Substitutions in a minibinder against a halobacterial DUF5615 protein

The target is a DUF5615 domain-containing protein from Halobacteria, possibly a single domain of it: MITFCTDEHVPSVFITTLRSNDYDVVRATDVFGEGTDDAQLLEYCGEHDRILLTHDKKDFSGTIGETVAHAGIVIYTDPVFLRRDPETAVRTLDRIFDHYPQKELANKRIWLDQWRT

The starting minibinder is: SENLSREEMQELWRILFQAVVDASGDSDIAHRLNDLFLEFRDSESEEEARKVFEKFLKAIEEWAEQQ

Structure prediction before any mutation:
């Protein structure tokens, strides 16, 4: 079972869809409330072996994602895709995890867009 | 790249993109390459897609020269 932590921007319908497809999902807002510091969130994900699912933020795609030890980051740029076609977005994630076992994502940044067909 | 299908170009794209991301801590190159991928995906012909793929390869070459 793949374990995620989602930031506050991930569409609610996509979280529901993930949970219905055997993904274990924790929302950052459920852990920290609103306004969580990006480095703190990523450290939490690393400590709990959760992959961070996040919208295209410069901090996670760059310096913080390189310097903070973590369990993997999946970055998406198109929240409309996740909201309006969540089953296809889940199948896109399925292809990522068919290629990478979860443990191999440690300290790796994956861009969802690159895996869309 | 001259004989690559769209599917083959996309597979090579994914591999090269990830190699650059793994080698770089700077998000600017990743964003530039990802924007090109969106253009590639939105292209309406294989000829158009191939032109974008060549831009992608050139962008990687330029980035690598700056390393």
């Amino acid at each position: 079972m793949i374990t995620f932590c989602t930031d506050e921007h991930v569409p609610s319908v996509f979280i529901t869809t993930l949970r219905s497809n055997d993904y274990d999902v924790v929302r950052a807002t459920d852990v920290f409330g609103e306004g969580t510091d990006d480095a703190q969130l990523l450290e939490y994900c690393g400590e709990h072996d959760r992959i961070l699912l996040t919208h295209d933020k410069k901090d996670f795609s760059g310096t913080i994602g390189e310097t903070v030890a973590h369990a993997g980051i999946v970055i998406y740029t198109d929240p409309v895709f996740l909201r309006r076609d969540p089953e296809t977005a889940v199948r896109t994630l399925d292809r990522i995890f068919d290629h990478y076992p979860q443990k191999e994502l440690a300290n790796k940044r994956i861009w969802l867009d690159q895996w869309r067909t | 790249s001259e004989n690559l299908s769209r599917e083959e170009m996309q597979e090579l794209w994914r591999i090269l993109f990830q190699a650059v991301v793994d080698a770089s801590g700077d998000s600017d190159i990743a964003h530039r390459l990802n924007d090109l991928f969106l253009e590639f995906r939105d292209s309406e012909s294989e000829e158009e897609a191939r032109k974008v793929f060549e831009k992608f390869l050139k962008a990687i070459e330029e980035w690598a020269e700056q390393q």

Every structure and outcome here is a computational prediction, and none comes from an assay.

Candidate 1. The substitution is R41->F, in helix 2 of the binder, where the arginine sits close to the like charge of target R116. Predicted binding to the target is severely impaired. The binder adopts a different pose, with F41 against target W111. Removing a repulsion might have helped, but the new ring may instead favor a competing, poorer arrangement. The starting design remains the running best.

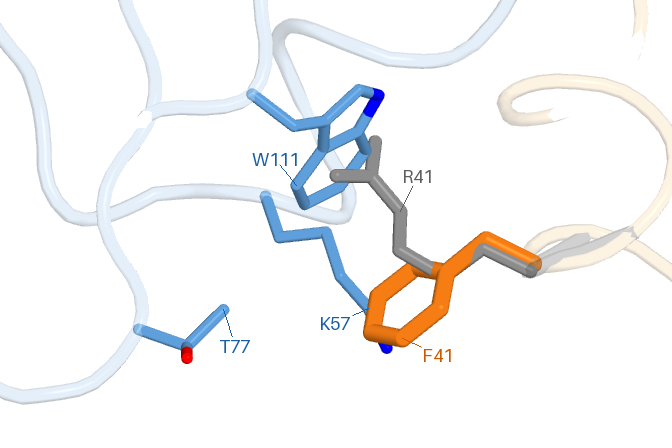
R41->F with target K57, T77 and W111, the old binder overlaid on the new pose; in close-ups the old side chain is gray, the new one orange and target residues blue. These views use one predicted model apiece and draw its polar contacts as dashes; a bond that most other predictions lack is treated as absent in the text.

Candidate 2. H31->D replaces a helix 2 histidine that hydrogen bonds to target D56 and packs against both D56 and W111. As far as predicted binding goes, the substitution is neutral. D31 rests against target K57 instead, while binder V21 picks up target W111 and binder W13 loses its hydrogen bond to target Q114. An acid beside a lysine may make up for the histidine's lost contacts. H31 is kept.

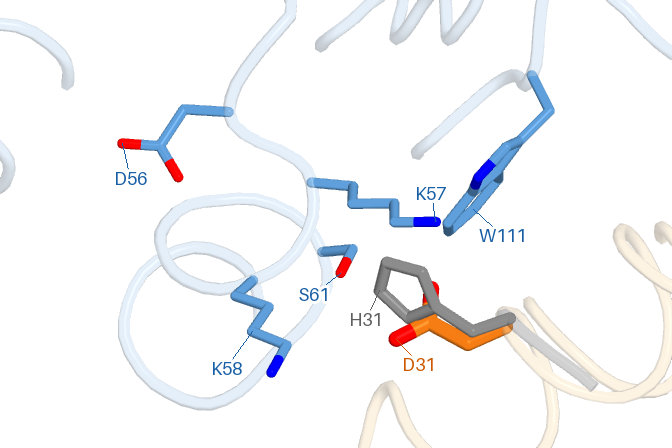
H31->D with target D56, K57, K58, S61 and W111.

Candidate 3. G25->P falls in the loop between binder helices 1 and 2, where the glycine only grazes target G62, T63, E66 and R109. Put simply, the binder is expected to stick to the target just as before. P25 brushes E66 alone. Proline restricts the backbone far more than glycine, so this position apparently needs little flexibility. G25 stays.

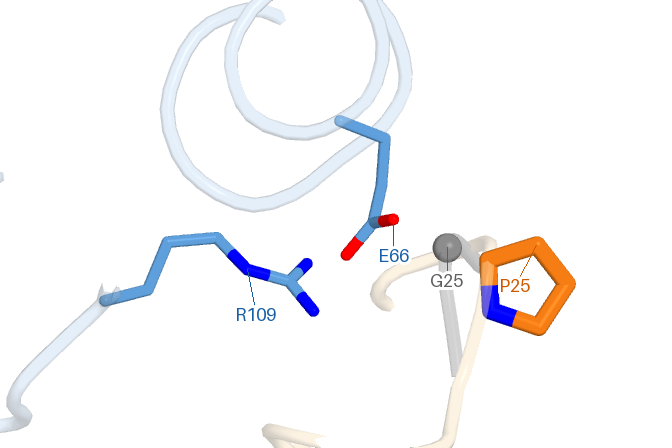
G25->P with target E66 and R109.

Candidate 4. F17->T removes a helix 1 aromatic ring that lies against target W111 and Q114. Compared with the running best, it produces looser predicted binding. T17 reaches only Q114. Binder Q10 and R14 gain contacts with Q114, but binder W13 loses its hydrogen bond there, and binder S24 loses its backbone hydrogen bond to target R109. A small polar side chain probably cannot replace a ring against tryptophan, and F17 is retained.

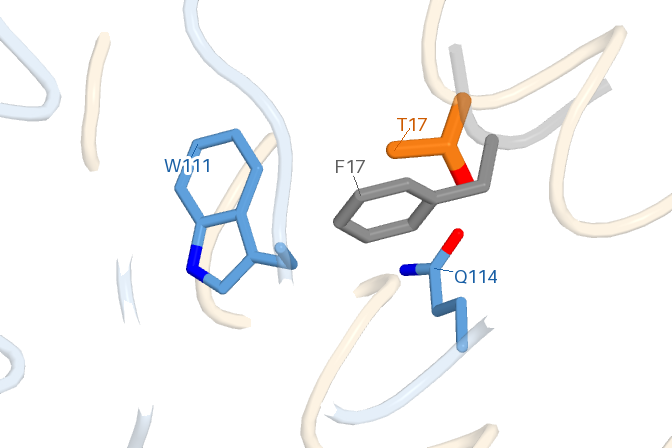
F17->T with target W111 and Q114.

Candidate 5. L38->I alters a helix 2 leucine that makes only glancing contact with target D113. Predicted affinity, with the running best as reference, is maintained. I38 is just as marginal a neighbor of D113. Moving the branch point of a hydrocarbon side chain offers a carboxylate nothing new, which likely explains the indifference. The substitution is not carried forward.

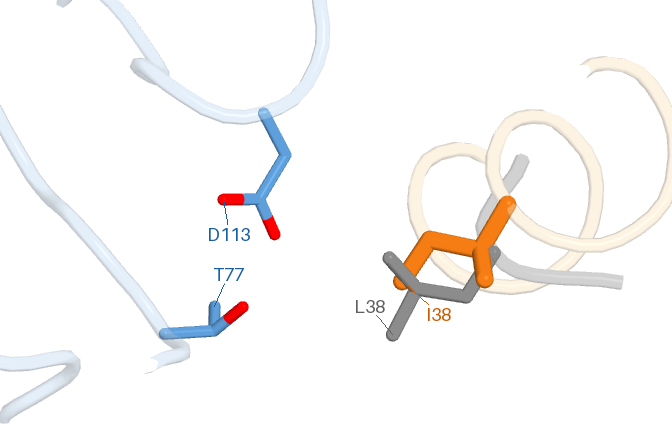
L38->I with target T77 and D113.

Candidate 6. A30->F puts a ring in place of the helix 2 methyl group that rests on target W111. The substitution seems to hurt modelled binding. F30 touches target S61 as well as W111, but binder N34 no longer packs on W111. The ring may crowd a close fit, showing that an added contact need not be a gain. A30 stays.

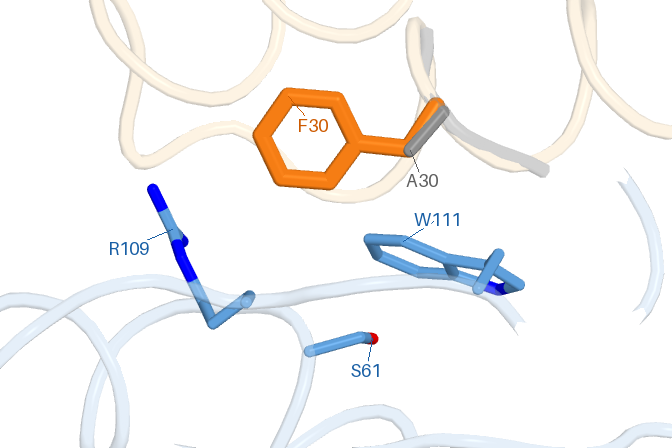
A30->F with target S61, R109 and W111.

Candidate 7. F17->L returns to the phenylalanine lying on target W111 and Q114. Computed binding under this substitution is severely impaired. L17 keeps only Q114. Binder R14 gains packing on Q114 and binder V21 on W111, but binder H31 loses W111 and binder W13 loses its hydrogen bond to Q114. Hydrophobicity alone appears insufficient, and the flat ring probably matters. The contacts do not explain why leucine fares worse than threonine. F17 remains.

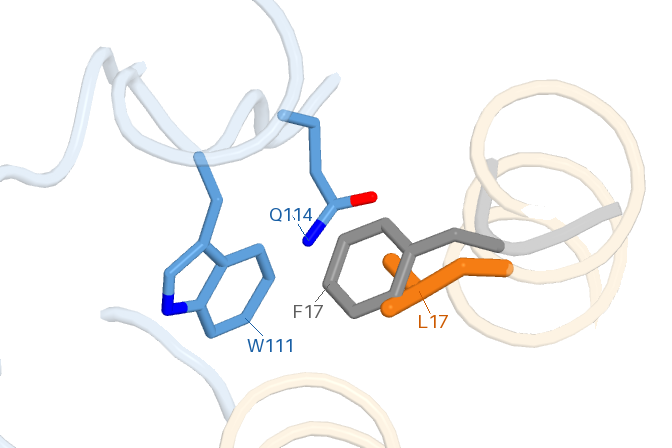
F17->L with target W111 and Q114.

Candidate 8. V21->I adds one carbon to a helix 1 valine that packs against target R109 and hydrogen bonds to it through the backbone. For predicted binding, the substitution is beneficial. I21 keeps both interactions, and binder S27 switches from packing against target S61 to hydrogen bonding with it. The longer side chain may fit more snugly along the hydrocarbon stretch of the arginine, though the contacts do not settle the cause. This candidate becomes the running best.

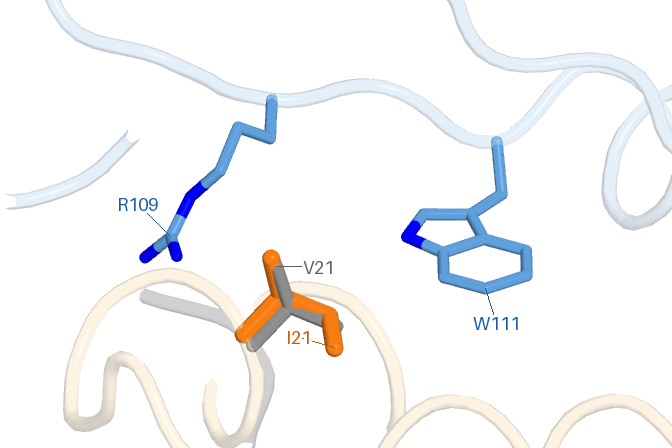
V21->I with target R109 and W111.

Candidate 9. R41->F is now made in the I21 design, where the arginine packs against target R116 despite their like charges. Put simply, the binder is predicted to stick much less tightly. The pose changes again, and F41 again lands on target W111. The repeat suggests that the purely nonpolar ring is drawn to the tryptophan at the expense of the original arrangement. R41 is kept.

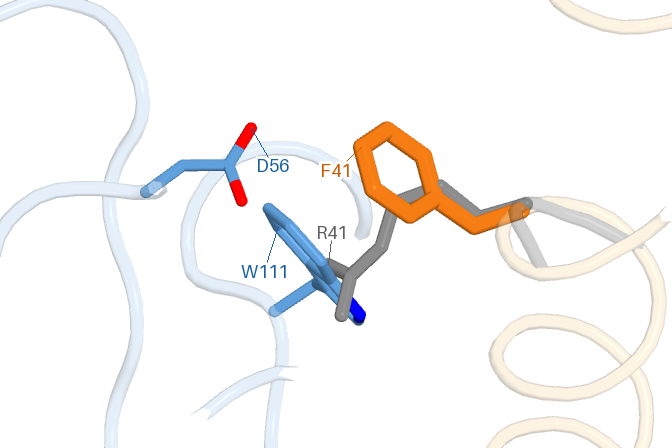
R41->F with target D56 and W111, the old binder overlaid on the new pose.

Candidate 10. Q10->N shortens a helix 1 glutamine that hydrogen bonds to the backbone of target R116. Compared with the running best, it produces equivalent predicted binding. N10 has no consistent contact with the target, while binder R41 gains packing on target T117. Asparagine is presumably too short to reach, and the lost bond seems either minor or compensated. Q10 stays.

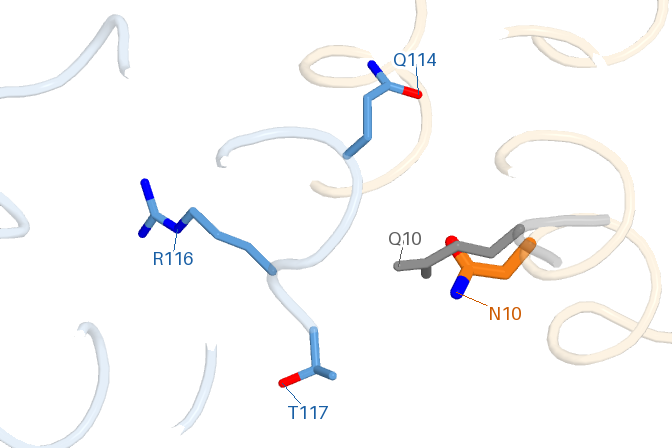
Q10->N with target Q114, R116 and T117.

Candidate 11. L38->Y changes the helix 2 leucine, which in the running best packs against target D113. Predicted affinity for the target increases. Y38 keeps that packing and hydrogen bonds to both D113 and target R116, while binder R41 gains a hydrogen bond to the backbone of target T117. Tyrosine has reach and a hydroxyl that can both donate and accept, which plausibly suits this charged patch better than leucine or isoleucine. The running best now carries I21 and Y38.

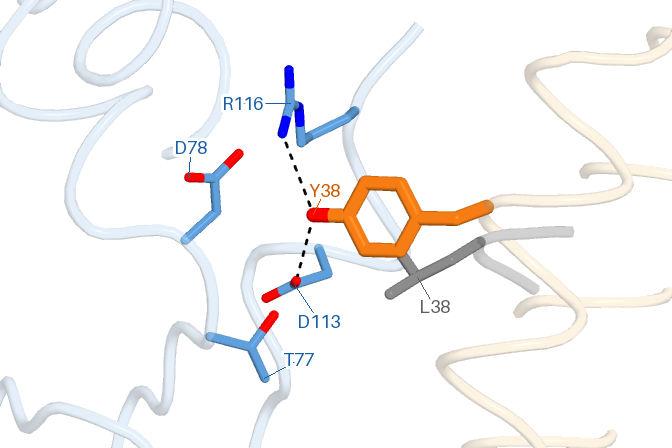
L38->Y with target T77, D78, D113 and R116.

Candidate 12. A30->V modestly enlarges the alanine resting on target W111. This seems to hurt predicted binding. V30 still packs on W111, but the hydrogen bond from binder S27 to target S61 disappears. Together with the phenylalanine result, this suggests there is little room beyond a methyl group, and valine's branching is also less comfortable in a helix. A30 is retained.

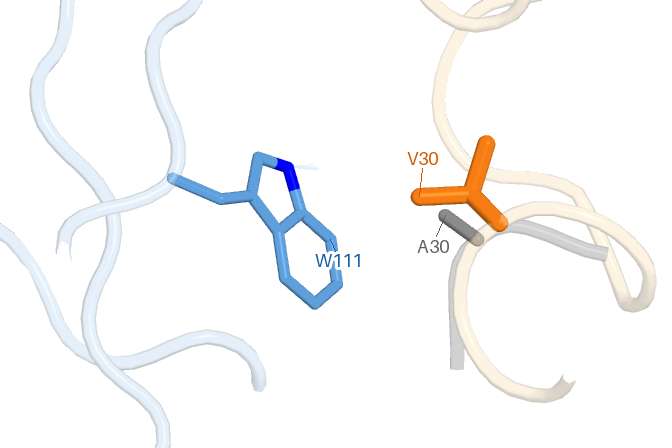
A30->V with target W111.

Candidate 13. R41->Q removes the charge from a residue that packs beside positively charged target R116 and hydrogen bonds to the backbone of target T117. Modelled binding is preserved. Q41 hydrogen bonds to the backbone of R116 instead. Relief from repulsion may balance the lost packing, or neither may count for much. The running best keeps R41.

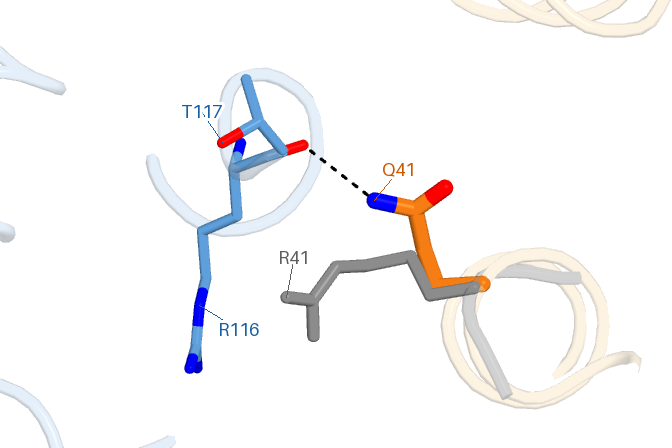
R41->Q with target R116 and T117.

Candidate 14. D22->P replaces the aspartate near the end of helix 1 that forms a salt bridge with target K108. As far as predicted binding goes, it is highly detrimental. P22 merely skims target E66 and R109. The salt bridge is gone, as are the hydrogen bonds from binder S24 to target R109 and from binder S27 to target S61. Proline both removes the charge and lacks a backbone NH, so it may also distort the approach to the loop. This candidate cannot separate the two effects. D22 stays.

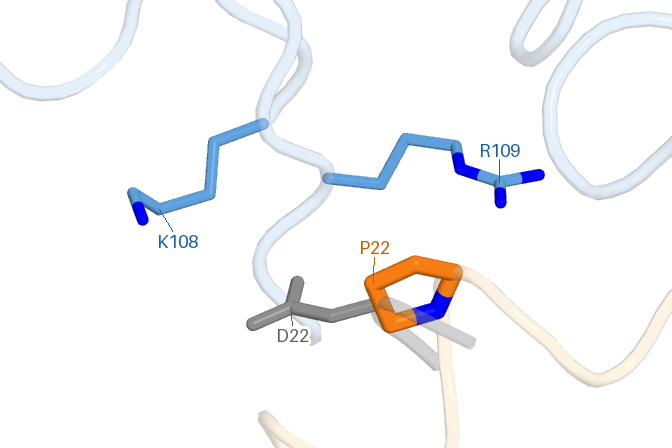
D22->P with target K108 and R109.

Candidate 15. R41->Y places a phenol ring where the arginine meets target R116 and the backbone of T117. Put simply, the binder is expected to stick about as well as before. Y41 packs on both residues and keeps the hydrogen bond to T117, and binder Y38 gains packing on R116. A ring is therefore acceptable here. Either the hydroxyl or the presence of Y38, absent from both F41 candidates, may explain the contrast with phenylalanine. R41 remains.

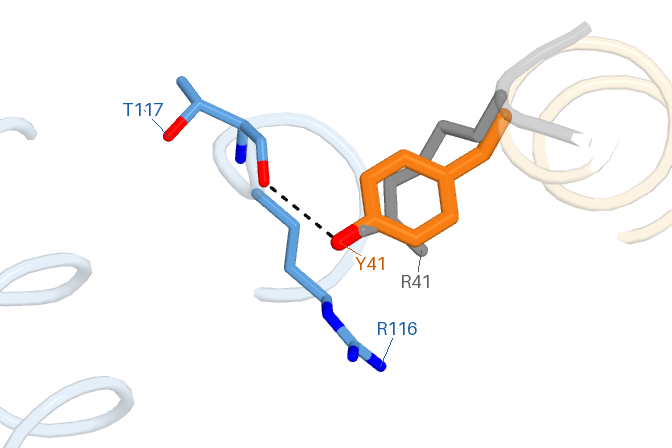
R41->Y with target R116 and T117.

Candidate 16. F17->Y adds a hydroxyl to the ring that lies against target W111 and Q114. Compared with the running best, it produces looser computed binding. Y17 keeps both contacts, yet binder H31 and N34 both lose their packing on W111, and binder S27 trades its hydrogen bond to target S61 for simple packing. The hydroxyl may nudge helix 2 away from the tryptophan, implying that size matters here as well as aromaticity. F17 is kept.

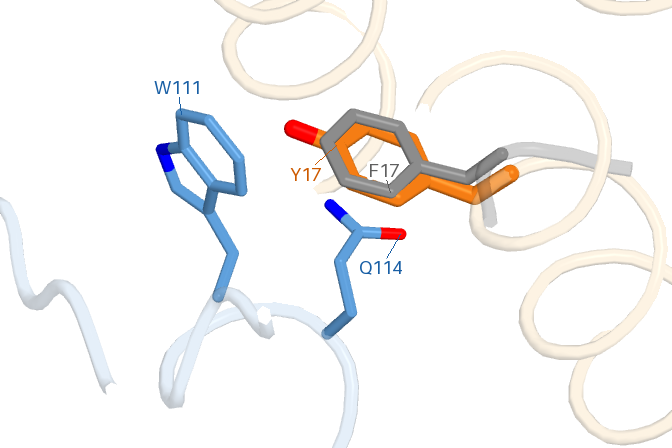
F17->Y with target W111 and Q114.

Candidate 17. R14->P replaces a helix 1 arginine that lies against target W115. Predicted affinity is maintained. P14 packs on target Q114 and W115, binder I15 reaches target H99, and binder F37 reaches target R116. Meanwhile binder S27 and N34 lose their hydrogen bonds to target S61 and D113, respectively. New packing may offset those losses, though such tolerance of proline inside a helix deserves caution. R14 stays.

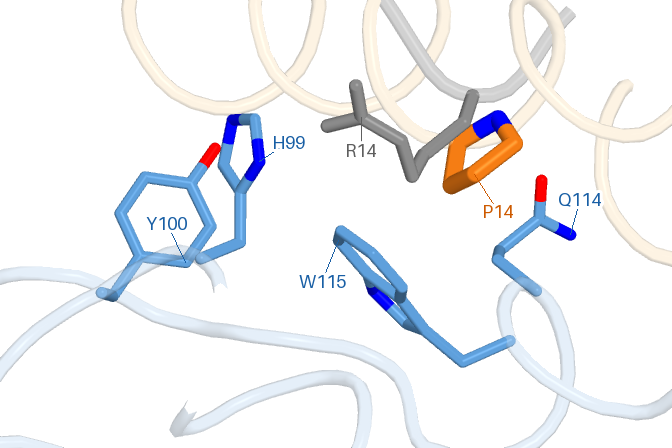
R14->P with target H99, Y100, Q114 and W115.

Candidate 18. A30->G removes the methyl group that sits on target W111. The substitution seems neutral for predicted binding. G30 hardly meets W111, binder N34 hydrogen bonds to target T77 in place of D113, and binder S27 packs on target S61 without its hydrogen bond. Since shrinking is tolerated and both enlargements are not, smallness probably matters more than the methyl contact itself. A30 is retained.

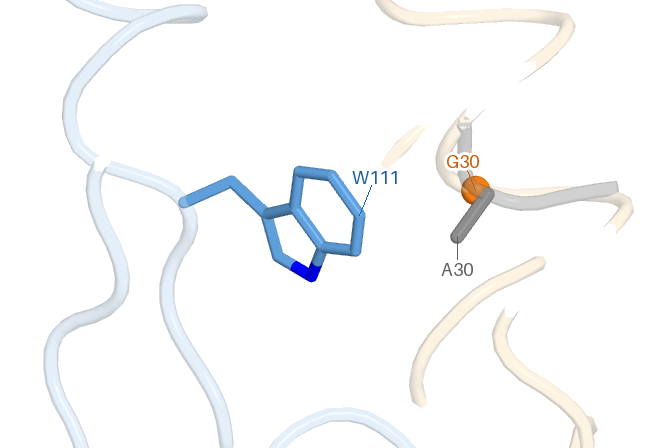
A30->G with target W111.

The best design overall is candidate 11, which carries V21->I and L38->Y and is predicted to bind better than the start, with a confidently modelled interface: SENLSREEMQELWRILFQAVIDASGDSDIAHRLNDLFYEFRDSESEEEARKVFEKFLKAIEEWAEQQ

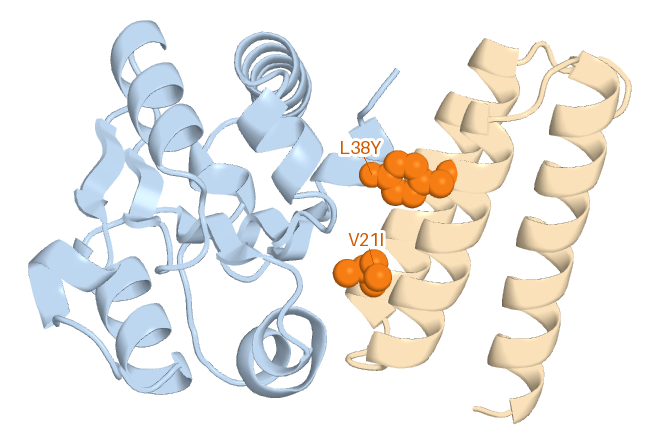
The whole final complex, with the target pale blue, the binder pale orange and the side chains that differ from the start as orange spheres.

The predictions favor a close fit around target W111, which binder F17, I21, A30, H31 and N34 all touch in the final model. Position 17 does best with phenylalanine, ahead of threonine, leucine and tyrosine. Position 30 needs to stay small, as alanine or glycine, and position 21 prefers isoleucine to valine beside target R109.

Around that center, the predictions favor polar partners for the target's charged residues: tyrosine at binder position 38 to bridge target D113 and R116, and aspartate kept at 22 opposite target K108. Position 41 accepts arginine, glutamine or tyrosine, all of which can hydrogen bond to the target's terminal backbone. Binder positions 10, 14, 25 and 31 each tolerate the one substitution tried. Binder W13, Q18, S24, S27, N34 and F37 also contact the target, but their preferences are untested. The changes to avoid, on these predictions, are bulk at 30, proline at 22, the replacements tried for F17, and phenylalanine at 41, which alters the pose in both designs that carry it.